Scientist: The target is a DUF503 domain-containing protein from Candidatus Glassbacteria.

Target sequence: MVIGVCTFDLYLAGIHSLKAKRGVLKRLKARIISKFNVSVAEVGAQDSWQRSRLAVAVVSNEQRFANQVLSKVSELVVSNGEVALIDQEMTFF

Starting nanobody sequence: QVQLQESGGGLVQTGGSLRLSCKASGRTISLYAIAWSRQAPGKQREFVASIELLSGMKYYSGSVKGRFTVSRDNAKETVYLQMNDLKPEDSAVYYCAAHRPSPDYPIGLDADYWGRGTQVTVSS

The predicted pose of the binder on its target:
Amino acid sequence: MVIGVCTFDLYLAGIHSLKAKRGVLKRLKARIISKFNVSVAEVGAQDSWQRSRLAVAVVSNEQRFANQVLSKVSELVVSNGEVALIDQEMTFF
Amino acid sequence: QVQLQESGGGLVQTGGSLRLSCKASGRTISLYAIAWSRQAPGKQREFVASIELLSGMKYYSGSVKGRFTVSRDNAKETVYLQMNDLKPEDSAVYYCAAHRPSPDYPIGLDADYWGRGTQVTVSS
Repeated sequence: MVIGVCTFDLYLAGIHSLKAKRGVLKRLKARIISKFNVSVAEVGAQDSWQRSRLAVAVVSNEQRFANQVLSKVSELVVSNGEVALIDQEMTFF
Repeated sequence: QVQLQESGGGLVQTGGSLRLSCKASGRTISLYAIAWSRQAPGKQREFVASIELLSGMKYYSGSVKGRFTVSRDNAKETVYLQMNDLKPEDSAVYYCAAHRPSPDYPIGLDADYWGRGTQVTVSS
């Protein structure tokens, strides 16, 4: 059994309220969940209007599959026009 | 062809820190991922951490997440493994290895090129 986790450090340019930030993150998380069988949560930078850290987790029998899924999630995040990706890391348990 | 040389191993006390270096050179080295693995006596070699040299994507074993950090300095052609909060179970020979990134080999255990290894010993 493998658990893969990818963390995304995000910058939200032009955001000036927590309400606007929540809207961007809600749409992004919904899009991820709709396309992938994964868990998503904000895990850092909750006190910033323009920053967020999201974690995305997948359970698999194989590290290859977990890596493939999380890599596709990364492509979706990078292609999102409302966020900029500052950094990302993958961890396999 | 790729050449890899590890350095920075040594003896350290529990809770201490070490920084390993892997000098990684070769004509197409930027297309590789550099992976750290380790092997203790009587155990199978295990993945520790890796970094893709072009993209900067980092990978960690859960056993070292939060304690170890992989990084790169492209100008010096060197990958670093910063090891913090070291424990006796981290004692091993640490190897760097180079592989082409793929969905099959993000962890580098079947890498094309291997260094000779550097010993890390963590005492109680």

Colleague: All the structures and binding effects we discuss are computed predictions, not measurements.

Scientist: Numbering sequentially along each chain, what happens with phenylalanine in place of Met57, in the binder's CDR2 loop?

Colleague: Met57 rests against Gln88 and Met90 on a target strand. The substitution is predicted to be strongly beneficial, and this mutant becomes the current lead. Phe57 keeps Gln88 but trades Met90 for target Leu85 and Asp87. A broad, rigid ring probably covers that patch better than a flexible chain.

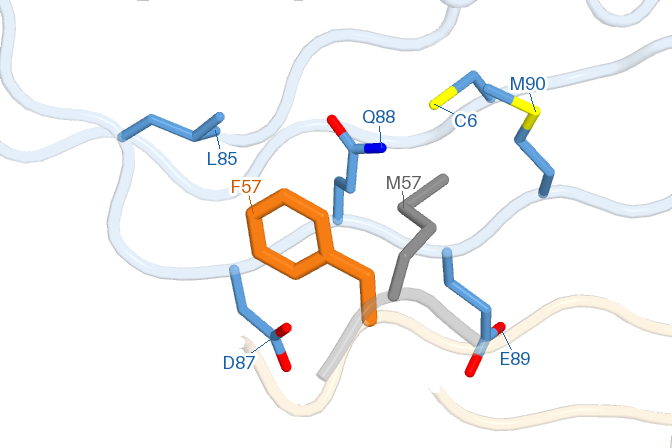
Phenylalanine (orange) in place of binder Met57 (gray), with target residues in blue, including Leu85, Asp87, Gln88 and Met90. Here and below, any dashes link polar atoms that lie close in one sampled model; a bond that most other predictions lack is treated as absent in the text.

Scientist: What about asparagine in place of Tyr59, in the same loop?

Colleague: Tyr59 lies against target Met90. The change is predicted to be strongly deleterious, so tyrosine stays. Asn59 still reaches Met90, and binder Pro106 gains contact with target Arg64, so the contacts alone don't explain it. Perhaps a small polar amide shields the greasy methionine less well than a ring.

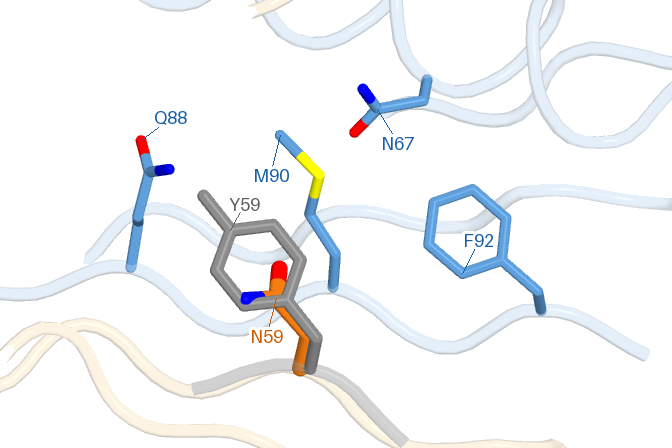
Asparagine in place of binder Tyr59, with target Asn67, Gln88, Met90 and Phe92.

Scientist: In the binder's CDR3, how does glycine in place of Tyr105 fare?

Colleague: Tyr105 only grazes Asn67 on the target's helix. The predicted effect is neutral, and the current lead stands. Gly105 grazes it too, while a backbone hydrogen bond to Asn67 shifts from binder Pro103 to Asp104. This ring seems to contribute little.

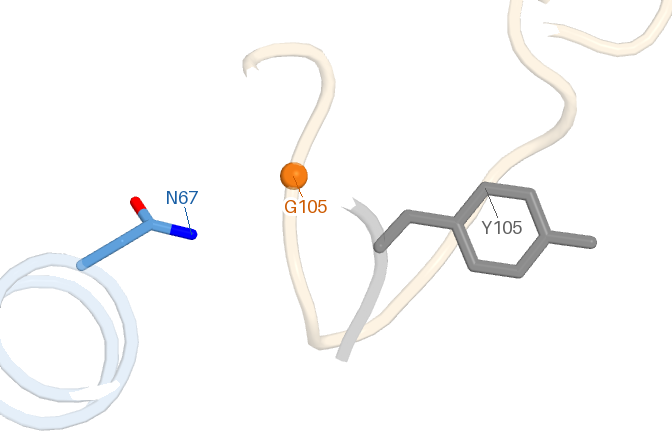
Glycine in place of binder Tyr105 near target Asn67, with the old binder laid onto the new pose.

Scientist: And glycine in place of the binder's Phe57?

Colleague: That ring covers target Leu85, Asp87 and Gln88. Removing it is predicted to be strongly deleterious, so Phe57 remains. The mutant cannot be placed reliably on the target, leaving its contacts unknown, but lost packing and a looser loop are plausible causes.

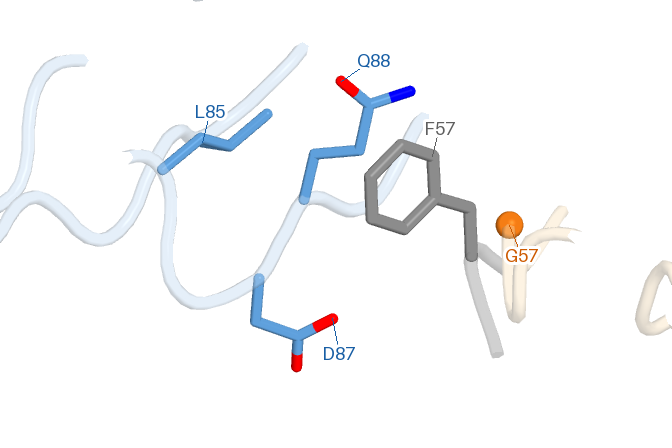
Glycine in place of binder Phe57, with target Leu85, Asp87 and Gln88.

Scientist: What does glycine in place of Ile107 do in CDR3?

Colleague: Ile107 lightly brushes target Gln63, Asn67 and Phe92. This substitution is predicted to be deleterious and is dropped. Gly107 makes no lasting contact with the target. Even light hydrophobic contact may matter here, or the branched side chain may help hold the loop's shape.

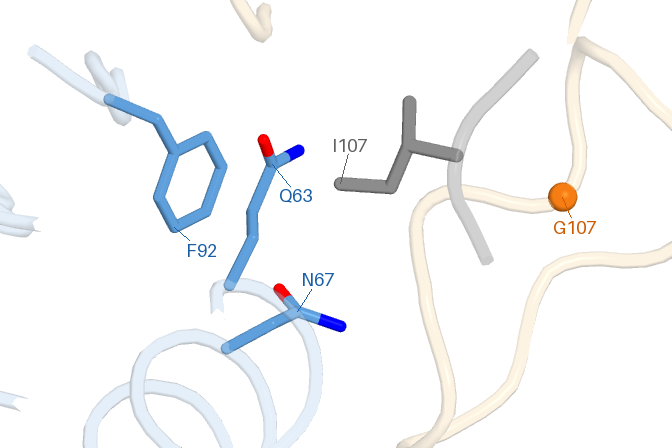
Glycine in place of binder Ile107, with target Gln63, Asn67 and Phe92.

Scientist: Suppose CDR3 has arginine in place of Ser102.

Colleague: Ser102 scarcely reaches target Asn67. Arginine is predicted to be neutral and isn't carried forward. Despite its length and charge, it makes the same marginal contact, which suggests that it faces mostly solvent.

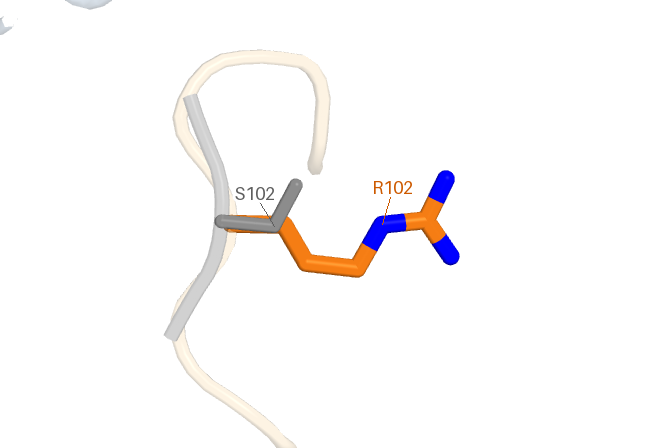
Arginine in place of binder Ser102, with no target residue close enough to draw.

Scientist: How about methionine in place of Phe57 together with asparagine in place of Ser102?

Colleague: Binder Phe57 sits against target Leu85, Asp87 and Gln88, while Ser102 skims target Asn67. The pair is predicted to be strongly deleterious, leaving the current lead unchanged. Met57 returns to target Gln88 and Met90, and Asn102 has no stable partner. Losing the ring probably explains most of this, since that exchange alone separates the current lead from the starting design.

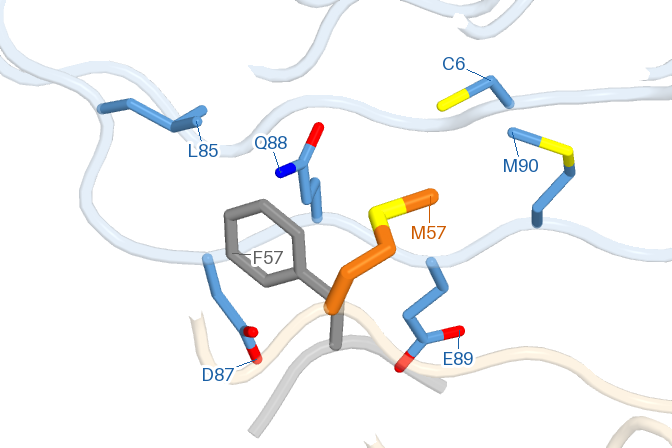
Methionine in place of binder Phe57, with target residues including Leu85, Asp87, Gln88 and Met90.

Scientist: And if methionine in place of Phe57 comes with serine in place of Pro103?

Colleague: Phe57 covers that same strand patch. Binder Pro103 rests on target Gln68 and Ser71, with a backbone hydrogen bond to Asn67. The prediction is again strongly deleterious, and neither substitution is kept. Met57 touches target Gln88, Glu89 and Met90, while Ser103 retains only Gln68. The missing ring could account for the result, so serine's share is unclear.

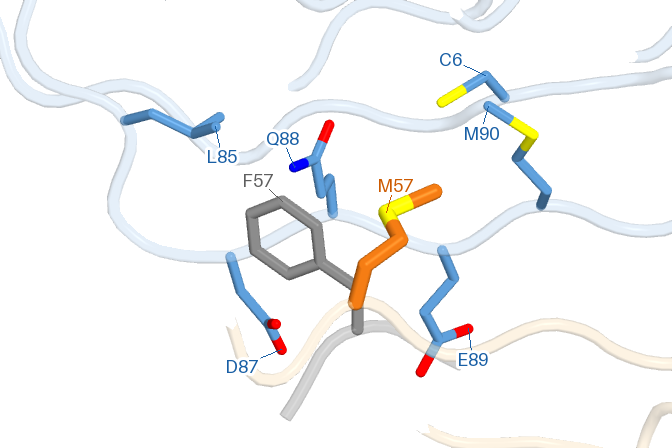
Methionine in place of binder Phe57, with target residues including Leu85, Asp87, Gln88, Glu89 and Met90.

Scientist: What about glutamate in place of the binder's Ser102?

Colleague: The serine is just within reach of target Asn67. Glutamate is predicted to be neutral, so serine stays. Glu102 makes equally faint contact. With either charge tolerated, this position probably has little electrostatic role in the interface.

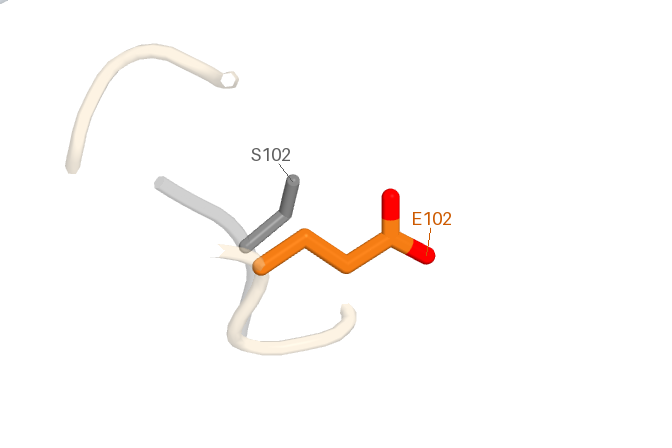
Glutamate in place of binder Ser102, with no target residue near enough to show.

Scientist: Back in CDR2, what comes of arginine in place of Lys58?

Colleague: Lys58 forms a salt bridge with target Asp87, and its backbone hydrogen-bonds to that of target Met90. Arginine is predicted to be beneficial, and joins Phe57 in the current lead. It keeps those interactions and also bridges to target Glu89, although binder Pro103 loses its hydrogen bond to Asn67. The wide guanidinium group likely spans the strand's acidic side chains better than lysine's compact amine.

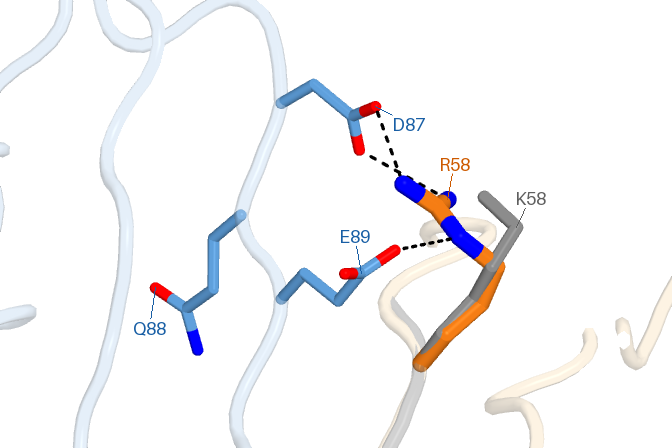
Arginine in place of binder Lys58, with target Asp87, Gln88 and Glu89.

Scientist: On that background, how does alanine in place of Pro103 do?

Colleague: Binder Pro103 now leans on target Gln68 and Ser71. The substitution is predicted to be neutral and is not adopted. Ala103 only brushes those residues and Asn67, so neither proline's packing nor its rigidity appears essential.

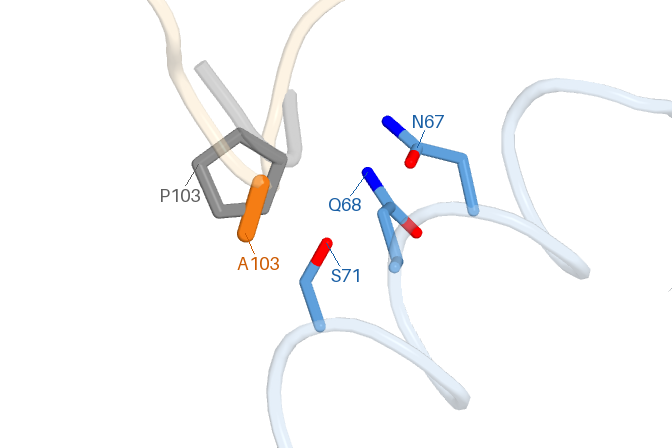
Alanine in place of binder Pro103, with target Asn67, Gln68 and Ser71.

Scientist: What about glycine in place of Tyr105, now that the binder has Arg58?

Colleague: The tyrosine still makes only glancing contact with target Asn67. Once more the prediction is neutral, and the current lead holds. Gly105 stays marginal. Elsewhere, binder Asp104 gains a backbone hydrogen bond to Asn67 and Ile107 settles against target Gln63, while Pro103 leaves target Ser71. The loop seems able to rearrange its contacts at little net cost.

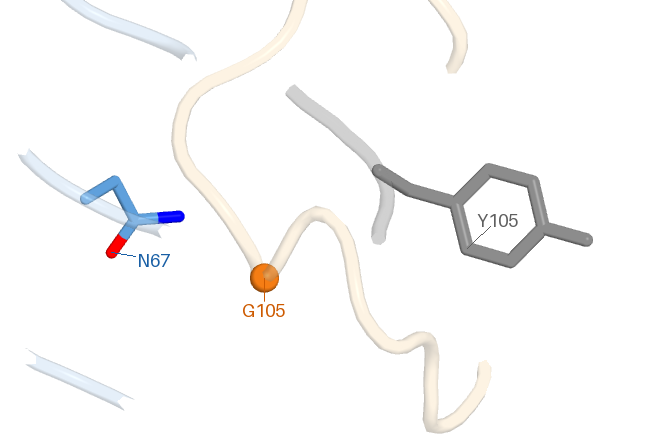
Glycine in place of binder Tyr105 beside target Asn67, with the old binder overlaid on the new pose.

Scientist: Take alanine in place of Pro103 with isoleucine in place of Pro106, both in CDR3.

Colleague: Pro103 contacts target Gln68 and Ser71, and Pro106 hardly reaches target Arg64. Together the substitutions are predicted to be beneficial, and both enter the current lead. Ala103 rests on Gln68, and Ile106 packs against Arg64. Since alanine alone is neutral, isoleucine probably supplies the gain, perhaps by covering the hydrocarbon part of the arginine. It may still depend on having alanine nearby.

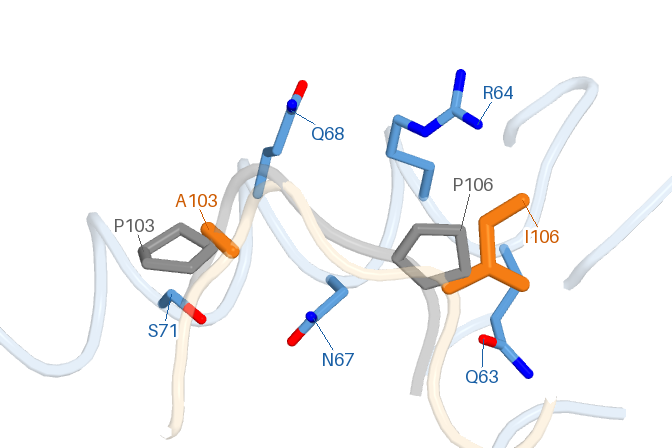
Alanine in place of binder Pro103 and isoleucine in place of Pro106, with target Gln63, Arg64, Asn67, Gln68 and Ser71.

Scientist: What happens in CDR2 with histidine in place of Gly56 and valine in place of Arg58?

Colleague: Gly56 skims target Asp87. Arg58 bridges to target Asp87 and Glu89, and pairs its backbone with Gln88 and Met90. This combination is predicted to be strongly deleterious and is discarded. His56 finds no steady partner. Val58 touches Glu89 and keeps the Met90 bond, but the salt bridges and Gln88 bond vanish, and binder Phe57 loses Asp87. Lost charge pairing is a likely cause, though replacing glycine could also strain the loop.

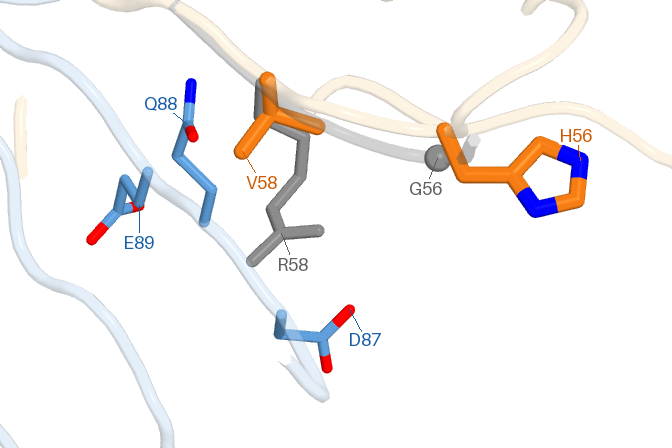
Valine in place of binder Arg58 and histidine in place of Gly56, with target Asp87, Gln88 and Glu89.

Scientist: How does the binder take serine in place of Tyr59 plus serine in place of Ala103?

Colleague: Tyr59 lies on target Met90, and Ala103 on target Gln68. The predicted effect is deleterious, so neither is retained. Ser103 keeps Gln68, but Ser59 only grazes target Met90 and Phe92, and binder Arg58 loses its backbone bond to target Gln88. A cost from losing the ring would fit the Asn59 mutant, although these serines aren't assessed separately.

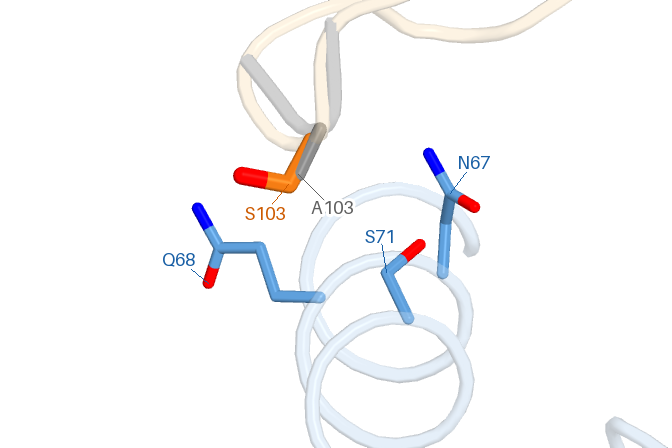
Serine in place of binder Ala103, with target Asn67, Gln68 and Ser71.

Scientist: And methionine in place of Tyr59 with histidine in place of Ile106?

Colleague: Those binder residues lie against target Met90 and Arg64, respectively. The pair is predicted to be deleterious, and the current lead stays. Met59 contacts target Met90 and Phe92, while His106 exchanges the Arg64 packing for a hydrogen bond to target Gln63. The new contacts apparently don't make up for the ring, the isoleucine or both, and this mutant cannot tell us which.

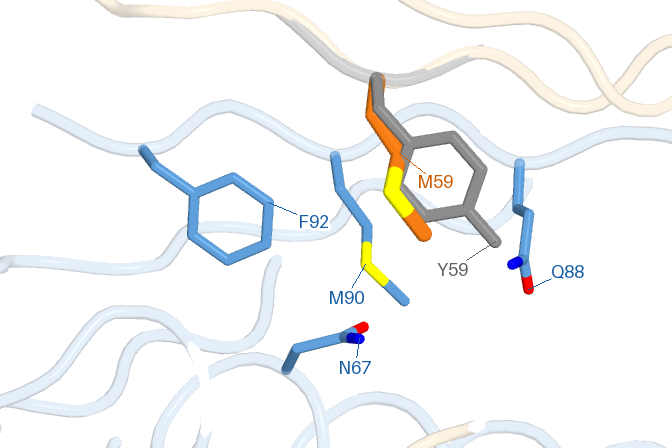
Methionine in place of binder Tyr59, with target Asn67, Gln88, Met90 and Phe92.

Scientist: What about asparagine in place of Arg58 alongside leucine in place of Ile107?

Colleague: Binder Arg58 has its salt bridges to target Asp87 and Glu89 and backbone bonds to Gln88 and Met90. Binder Ile107 now rests on target Phe92 and makes a backbone hydrogen bond to Gln63. These substitutions are predicted to be strongly deleterious and are left out. The mutant's pose is too uncertain to read contacts from. Losing the positive charge is a plausible cause, but leucine's different branching may contribute.

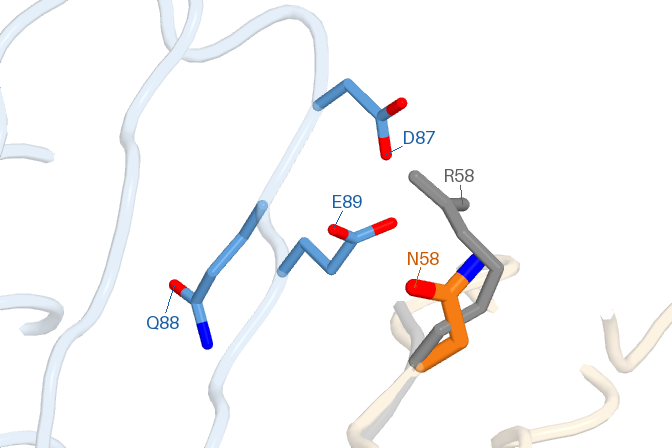
Asparagine in place of binder Arg58, with the mutant laid onto the earlier design's pose beside target Asp87, Gln88 and Glu89.

Scientist: Which design comes out best overall?

Colleague: The one with phenylalanine in place of Met57, arginine in place of Lys58, alanine in place of Pro103 and isoleucine in place of Pro106. Together these are predicted to be strongly beneficial relative to the start, and the interface is modelled with confidence.

Final sequence: QVQLQESGGGLVQTGGSLRLSCKASGRTISLYAIAWSRQAPGKQREFVASIELLSGFRYYSGSVKGRFTVSRDNAKETVYLQMNDLKPEDSAVYYCAAHRPSADYIIGLDADYWGRGTQVTVSS

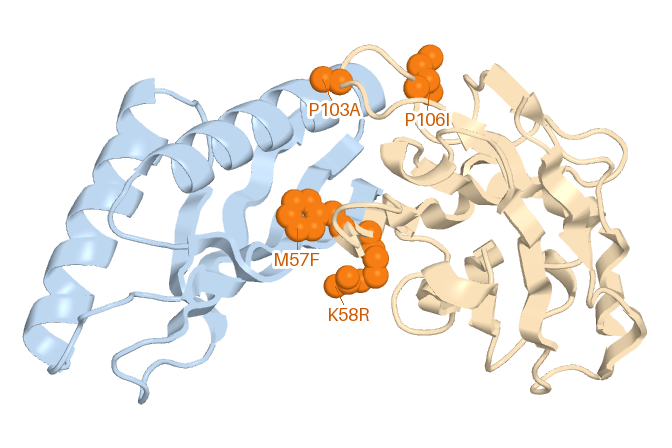
The whole final complex, with the target pale blue, the binder pale orange and the side chains that differ from the start as orange spheres.

Scientist: So what does this target want from a binder?

Colleague: The predictions favor a binder that pairs its backbone with the target's strand, as Arg58, Tyr60 and Gly62 do along target Gln88, Met90 and Phe92. Around that pairing, they favor an aromatic ring at binder position 57 over Leu85, Asp87 and Gln88, arginine at 58 for the acidic Asp87 and Glu89, and tyrosine at 59 over Met90. Framework Lys65 also bridges to target Glu89, though no mutant probes the framework.

Toward the helix, they favor branched hydrophobic side chains: binder Ile106 against target Arg64, with alanine at 103, and Ile107 by target Gln63 and the strand's Phe92. Binder positions 102 and 105 look tolerant but offer no predicted gain. The changes to avoid are losing the ring at 57 or 59, glycine at 107 and, judging only from paired substitutions, removing the positive charge at 58.